The target was a nuclear transport factor 2 family protein from Sporichthya.

Target sequence: MSMPAVLEDFFAAIEKRDVEAMSACFTEDATYATAVPLPALVGREAIVTMFGSLLGAVGSARFEIVGYTVDGDRVWTERIDHFTFGDRPVAIECMGVFELVEGDRIKAVRDYVDMNTWRERKGA

Starting binder sequence: SDEEKKEIIKKLIEIKKKFTKMVEEIIEKIEEIIEKLKEDDDDDIDDEEREELIRKLKSLIALLLQLNAIFVDKIEFKIRELQQ

Here is the predicted structure of the unmutated complex.
């Protein structure tokens, strides 16, 4: 099964820093858990606000897909998320699941990430 | 100058601390509102409306925590630049 187009669009929007294109990928009531089990962001507006702030704070962002599996409307991804703070690259490994509505829009995202490692790599 | 850099770093640290404290105070007030909603048997709103409001308030807390972390990262990166 190939990667659904909406996910390819989402990952491209992150790299292009295209907040409007990114927003279009989500349903209005979508949820985004940035680090389970922390409470999820609820609603397209909250998700876009968070990503807009993140993209404004970093020099670049790219979600590298190492591998994925498609199971109906659910896509399981192994990622390496790359950022730069100024010229300093920082990356973090993440497992994320995307739930889609009829393969068309993202209704939920749950990311699983080692937050201690992320904090250490940012601070190094 | 080195003296100017030290003064800027001092101000950045102060701004970081003030912002984080403000976020923590706002979150505390939101948590009080959530607790009142959970304990309130007021008939002005039904159970589904109450649950939705609580869910949105929790999402606001999540957003504030993310925005604070992003802001702190930006400040700390700037401090590191100035120390080089």
């Amino acid at each position: 099964m190939s990667m659904p187009a909406v996910l390819e669009d989402f990952f491209a929007a992150i790299e292009k820093r295209d907040v409007e294109a990114m927003s279009a990928c989500f349903t209005e009531d979508a949820t985004y858990a940035t680090a389970v089990p922390l409470p999820a962001l609820v609603g397209r507006e909250a998700i876009v606000t968070m990503f807009g702030s993140l993209l404004g704070a970093v020099g670049s962002a790219r979600f590298e897909i190492v591998g994925y599996t498609v199971d109906g409307d659910r896509v399981w991804t192994e990622r390496i998320d790359h950022f730069t703070f100024g010229d300093r690259p920082v990356a973090i490994e993440c497992m994320g699941v995307f739930e889609l509505v009829e393969g068309d829009r993202i209704k939920a995202v749950r990311d699983y990430v080692d937050m201690n490692t992320w904090r250490e790599r940012k601070g190094a | 100058s080195d003296e100017e850099k030290k003064e800027i770093i001092k101000k950045l640290i102060e701004i970081k601390k003030k912002f984080t404290k403000m976020v923590e105070e706002i979150i505390e007030k939101i948590e009080e509102i959530i607790e009142k909603l959970k304990e309130d048997d007021d008939d002005d709103i039904d159970d589904e409306e109450r649950e939705e409001l609580i869910r949105k308030l929790k999402s606001l807390i999540a957003l504030l925590l993310q925005l604070n972390a992003i802001f702190v990262d930006k400040i700390e990166f700037k401090i590191r630049e100035l120390q080089q």

All structures and binding outcomes described here were predicted, and none was measured.

The first design changed A to E at position 69, in the binder's second helix, and predicted affinity increased as a result. The alanine had made no steady contact, whereas the glutamate lay against target R119 and formed salt bridges with R119 and K122. Binder R80 also gained a hydrogen bond to the backbone of target K122. Pairing an acid with this basic patch probably explained the gain, and the design became the parent.

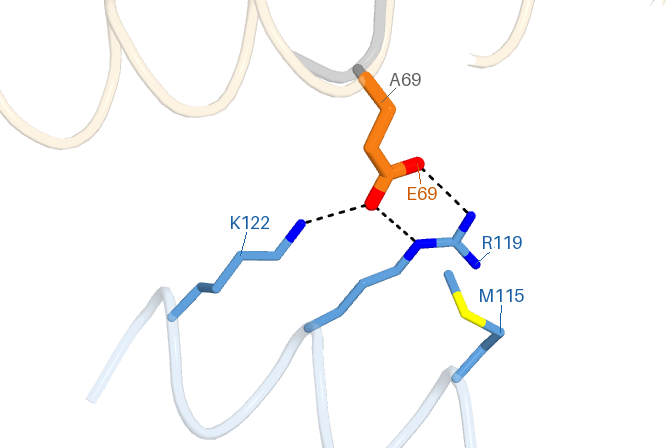
A to E at position 69, with the old side chain in gray, the new one in orange and target M115, R119 and K122 in blue. These views use one predicted model apiece and draw its polar contacts as dashes; the text follows the consensus of the predictions, so the two can differ.

With L to T at position 63 in place, in the same helix, the binder was predicted to bind far worse. Leucine had packed against target L41, T49 and M50, but threonine only grazed L41. It was probably too short and polar for this largely hydrophobic surface, and leucine was retained.

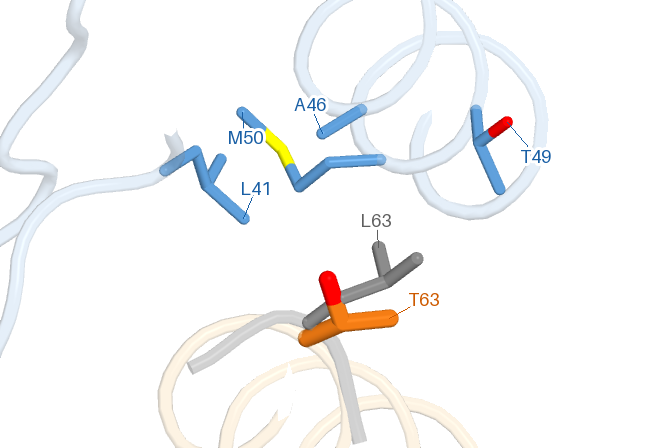
L to T at position 63, with target L41, A46, T49 and M50.

Modelling A to Q at position 62 suggested far better binding. Alanine had reached only target P39, while glutamine extended from the second helix to L38, P39 and L41. Broader coverage of this target loop was the likely benefit, and the mutation joined E69 in the parent.

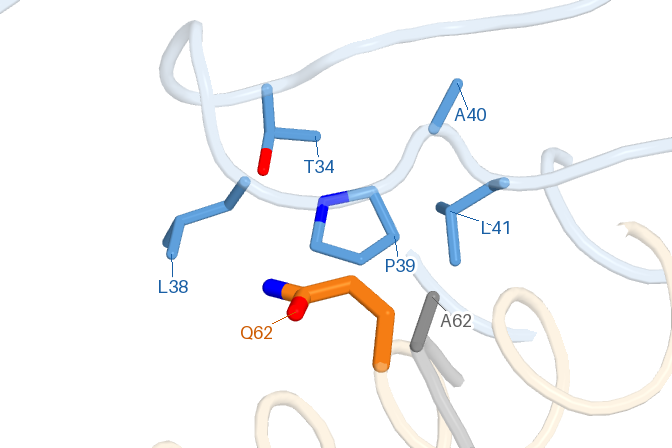
A to Q at position 62, with target T34, L38, P39, A40 and L41.

The predicted consequence of K to Q at position 6 was essentially preserved binding. Neither side chain made steady contact with the target from this site in the first helix, and the parent was kept.

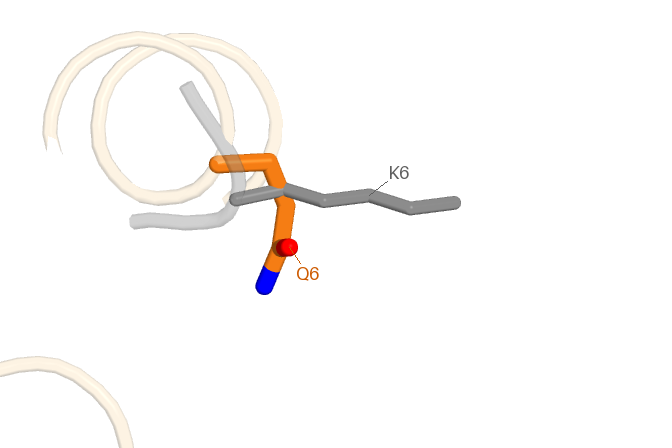
K to Q at position 6, with no target residue near enough to draw.

The variant with K to F at position 58, in the second helix, was expected to bind more weakly than the parent. Phenylalanine rested on target P39, which lysine had only brushed, and binder K29 gained a salt bridge with target E45. However, binder R80 lost its hydrogen bond to the backbone of target K122. These mixed changes did not clearly explain the decline, and the mutation was dropped.

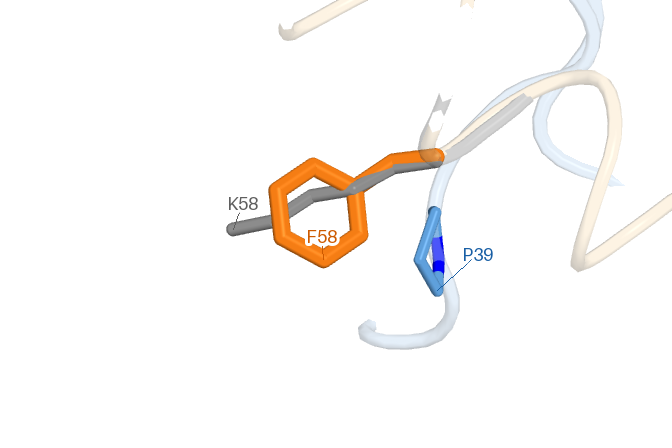
K to F at position 58, with target P39.

Changing D to V at position 73, further along that helix, lowered predicted affinity. Aspartate had packed against target F85 and K122 and formed a salt bridge with the latter, whereas valine kept only F85. Binder E69 also lost its salt bridge to target R119, and binder R80 its hydrogen bond to the target K122 backbone. The acid appeared to support a wider polar network, and it was retained.

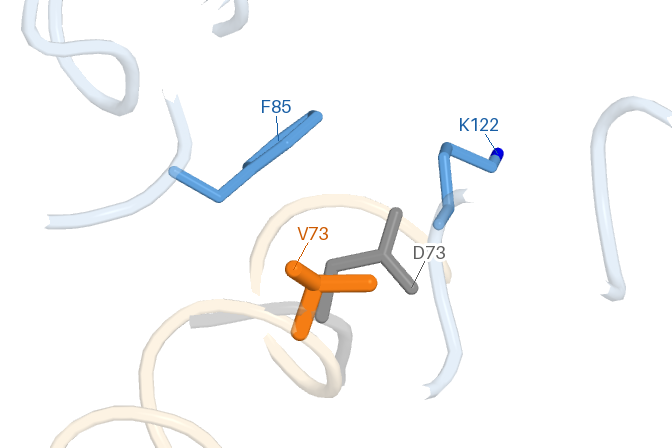
D to V at position 73, with target F85 and K122.

With L to A at position 63, computed binding was far worse. The parent's leucine had nestled against target L41, A46, T49 and M50, but the alanine variant could not be placed reliably on the target. A methyl group presumably left too much of this surface uncovered, and the parent stood.

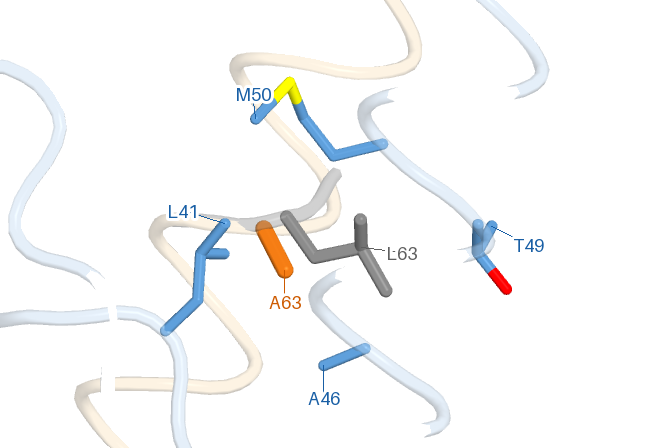
L to A at position 63, with target L41, A46, T49 and M50.

Predictions for F to V at position 77, late in the second helix, suggested better binding. Phenylalanine had touched target F85 and G86, and valine kept F85 alone. Binder R80 gained contact with target R88 while losing its hydrogen bond to the target K122 backbone. The smaller side chain may have let the helix settle more comfortably, although the contacts did not establish this. V77 was carried forward with Q62 and E69.

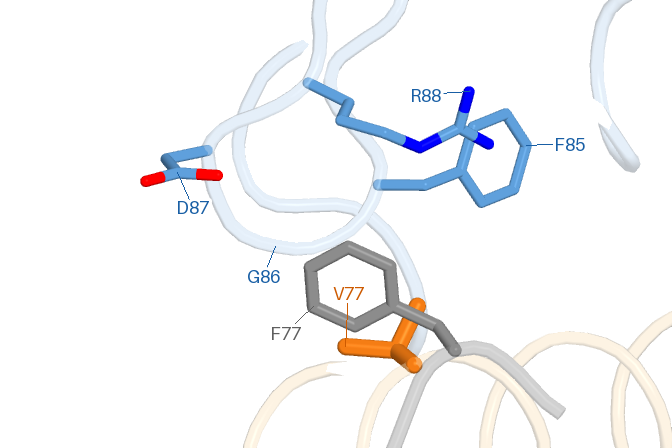
F to V at position 77, with target F85, G86, D87 and R88.

The consequence of S to R at position 59 was greatly weakened predicted binding. From the second helix, serine had fitted against target L41 and V42 and hydrogen-bonded to the V42 backbone. With arginine, no dependable binding arrangement emerged. Its bulk probably prevented this close approach to the loop, and serine was kept.

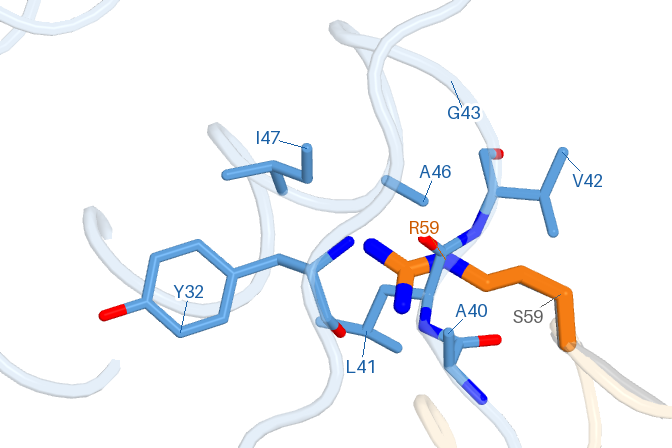
S to R at position 59, laid onto the parent's pose, with target Y32, A40, L41, V42, G43, A46 and I47.

The variant with K to Q at position 58 was expected to bind on par with the parent. Lysine lay against target P39 in this parent, while glutamine merely skimmed it. Neither the positive charge nor that closer contact seemed essential, and the parent was unchanged.

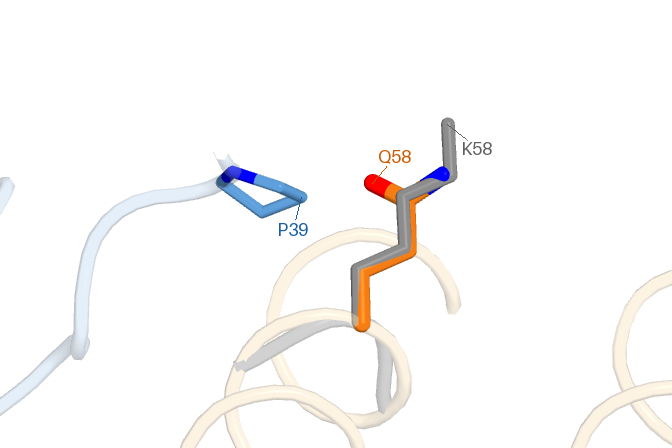
K to Q at position 58, with target P39.

As a result of L to V at position 63, predicted affinity decreased. Valine kept target A46 but lost L41, T49 and M50. Binder Q62 also lost target L38 and L41, and binder R80 lost target R88. Together with the larger declines for threonine and alanine, this implied that the site needed leucine's reach as well as its hydrophobicity. The mutation was discarded.

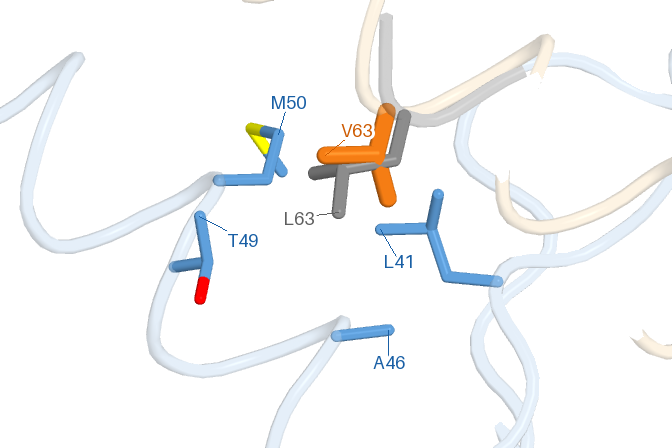
L to V at position 63, with target L41, A46, T49 and M50.

With E to A at position 52, the binder was predicted to bind about as well as before. This site, early in the second helix, made no steady target contact with either residue, and the mutation was not adopted.

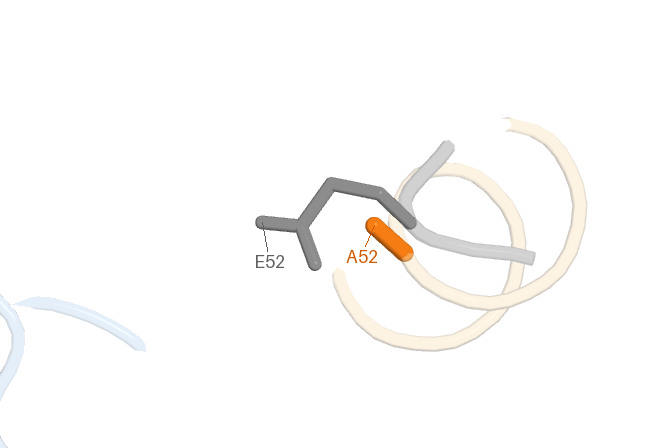
E to A at position 52, with no target residue near enough to draw.

Modelling S to G at position 1 suggested little change in binding. Neither residue engaged the target consistently from the binder's N-terminal loop, and the parent was kept.

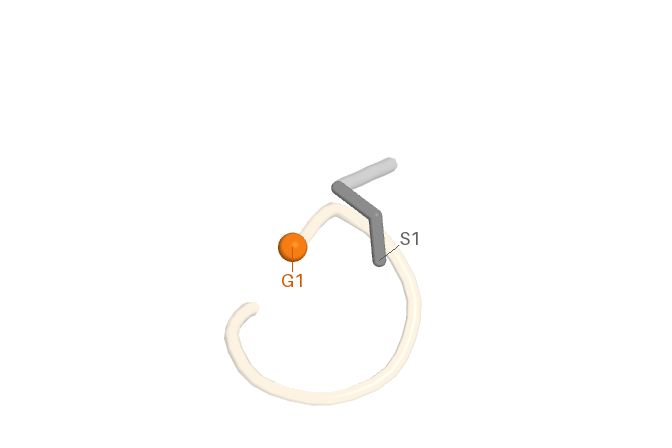
S to G at position 1, with no target residue near enough to draw.

The computed consequence of L to Y at position 67, midway along the second helix, was weakened binding. Leucine had rested on target T49, whereas tyrosine met S53 instead. The larger, more polar ring may have fitted less well against this target helix, and leucine stayed.

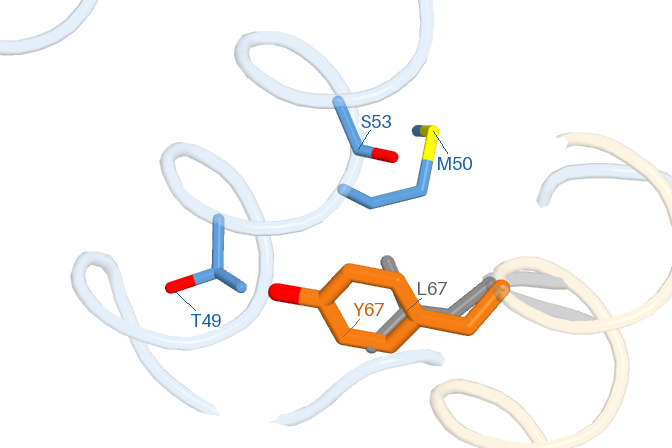
L to Y at position 67, with target T49, M50 and S53.

The variant with K to R at position 36 was expected to bind much like the parent. The exchange conserved the charge at a first-helix site where neither residue had lasting target contact, and it was not carried forward.

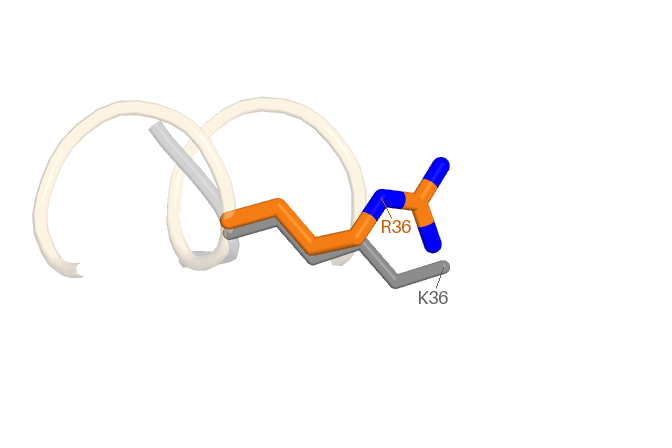
K to R at position 36, with no target residue near enough to draw.

Changing K to D at position 58 reduced predicted affinity. Both residues packed against target P39, but binder R55 lost contact with target V42, while binder K29 gained a salt bridge with target E45. That bridge had also appeared with phenylalanine, so both mutations may have shifted the binder unfavorably in a way that the flexible glutamine did not. Lysine was retained.

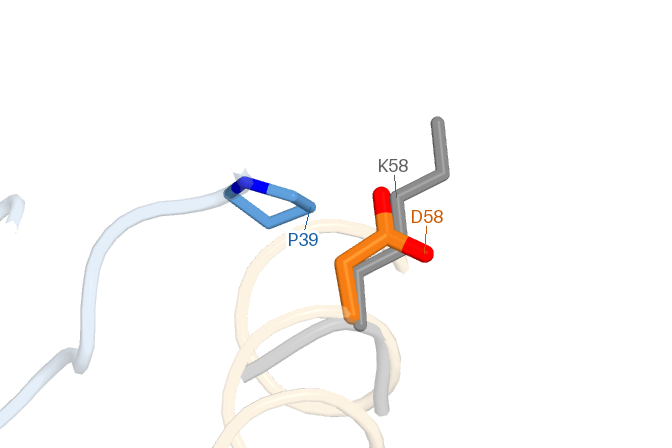
K to D at position 58, with target P39.

With E to D at position 69, modelled binding was about the same. The shorter acid kept the salt bridge with target K122 but gave up glutamate's packing and salt bridge with R119. This suggested that an acid within reach of K122 was sufficient, and the parent kept E69.

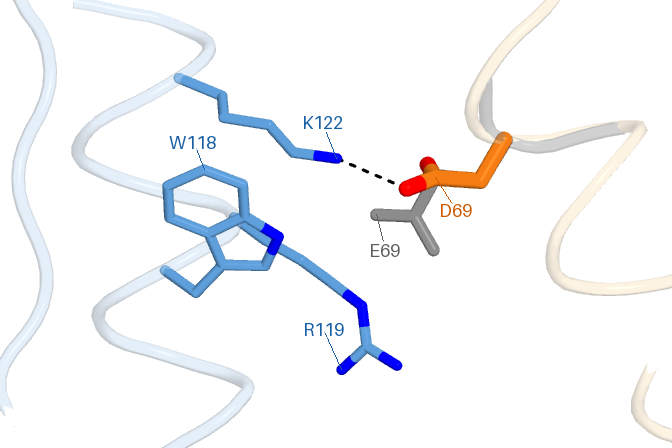
E to D at position 69, with target W118, R119 and K122.

The best design overall combined A to E at position 69, A to Q at position 62 and F to V at position 77. It was predicted to bind far better than the starting binder, and its interface was modelled with confidence.

Final binder sequence: SDEEKKEIIKKLIEIKKKFTKMVEEIIEKIEEIIEKLKEDDDDDIDDEEREELIRKLKSLIQLLLQLNEIFVDKIEVKIRELQQ

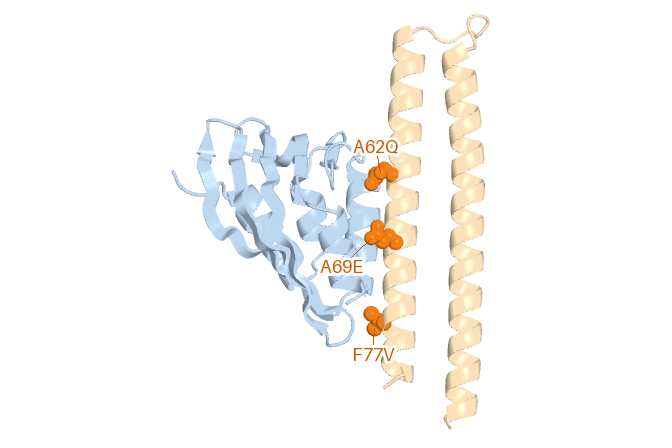
The final complex, with the target in pale blue, the binder in pale orange and the side chains that differed from the start as orange spheres.

Taken together, the predictions favored a binder that laid one helix across the target's loop at L38 to V42, the adjacent hydrophobic surface and the basic patch at R119 and K122. At the loop, they favored a small hydrogen-bonding serine at binder position 59 and the reach of glutamine at 62, with lysine or glutamine at 58. The hydrophobic surface was best served by leucine at 63, supported by leucine at 67. The basic patch called for acids at 69 and 73, with either length tolerated at 69, and a compact valine at 77 suited target F85. Binder R55, Q66, I70, K74 and R80 also contacted the target, Q66 through a hydrogen bond to target T34, but they were never varied.

The predictions weighed most heavily against arginine at 59 and against alanine or threonine at 63. They also disfavored valine at 63 or 73, tyrosine at 67, and phenylalanine or aspartate at 58. Mutations away from the interface, at positions 1, 6, 36 and 52, offered no predicted benefit.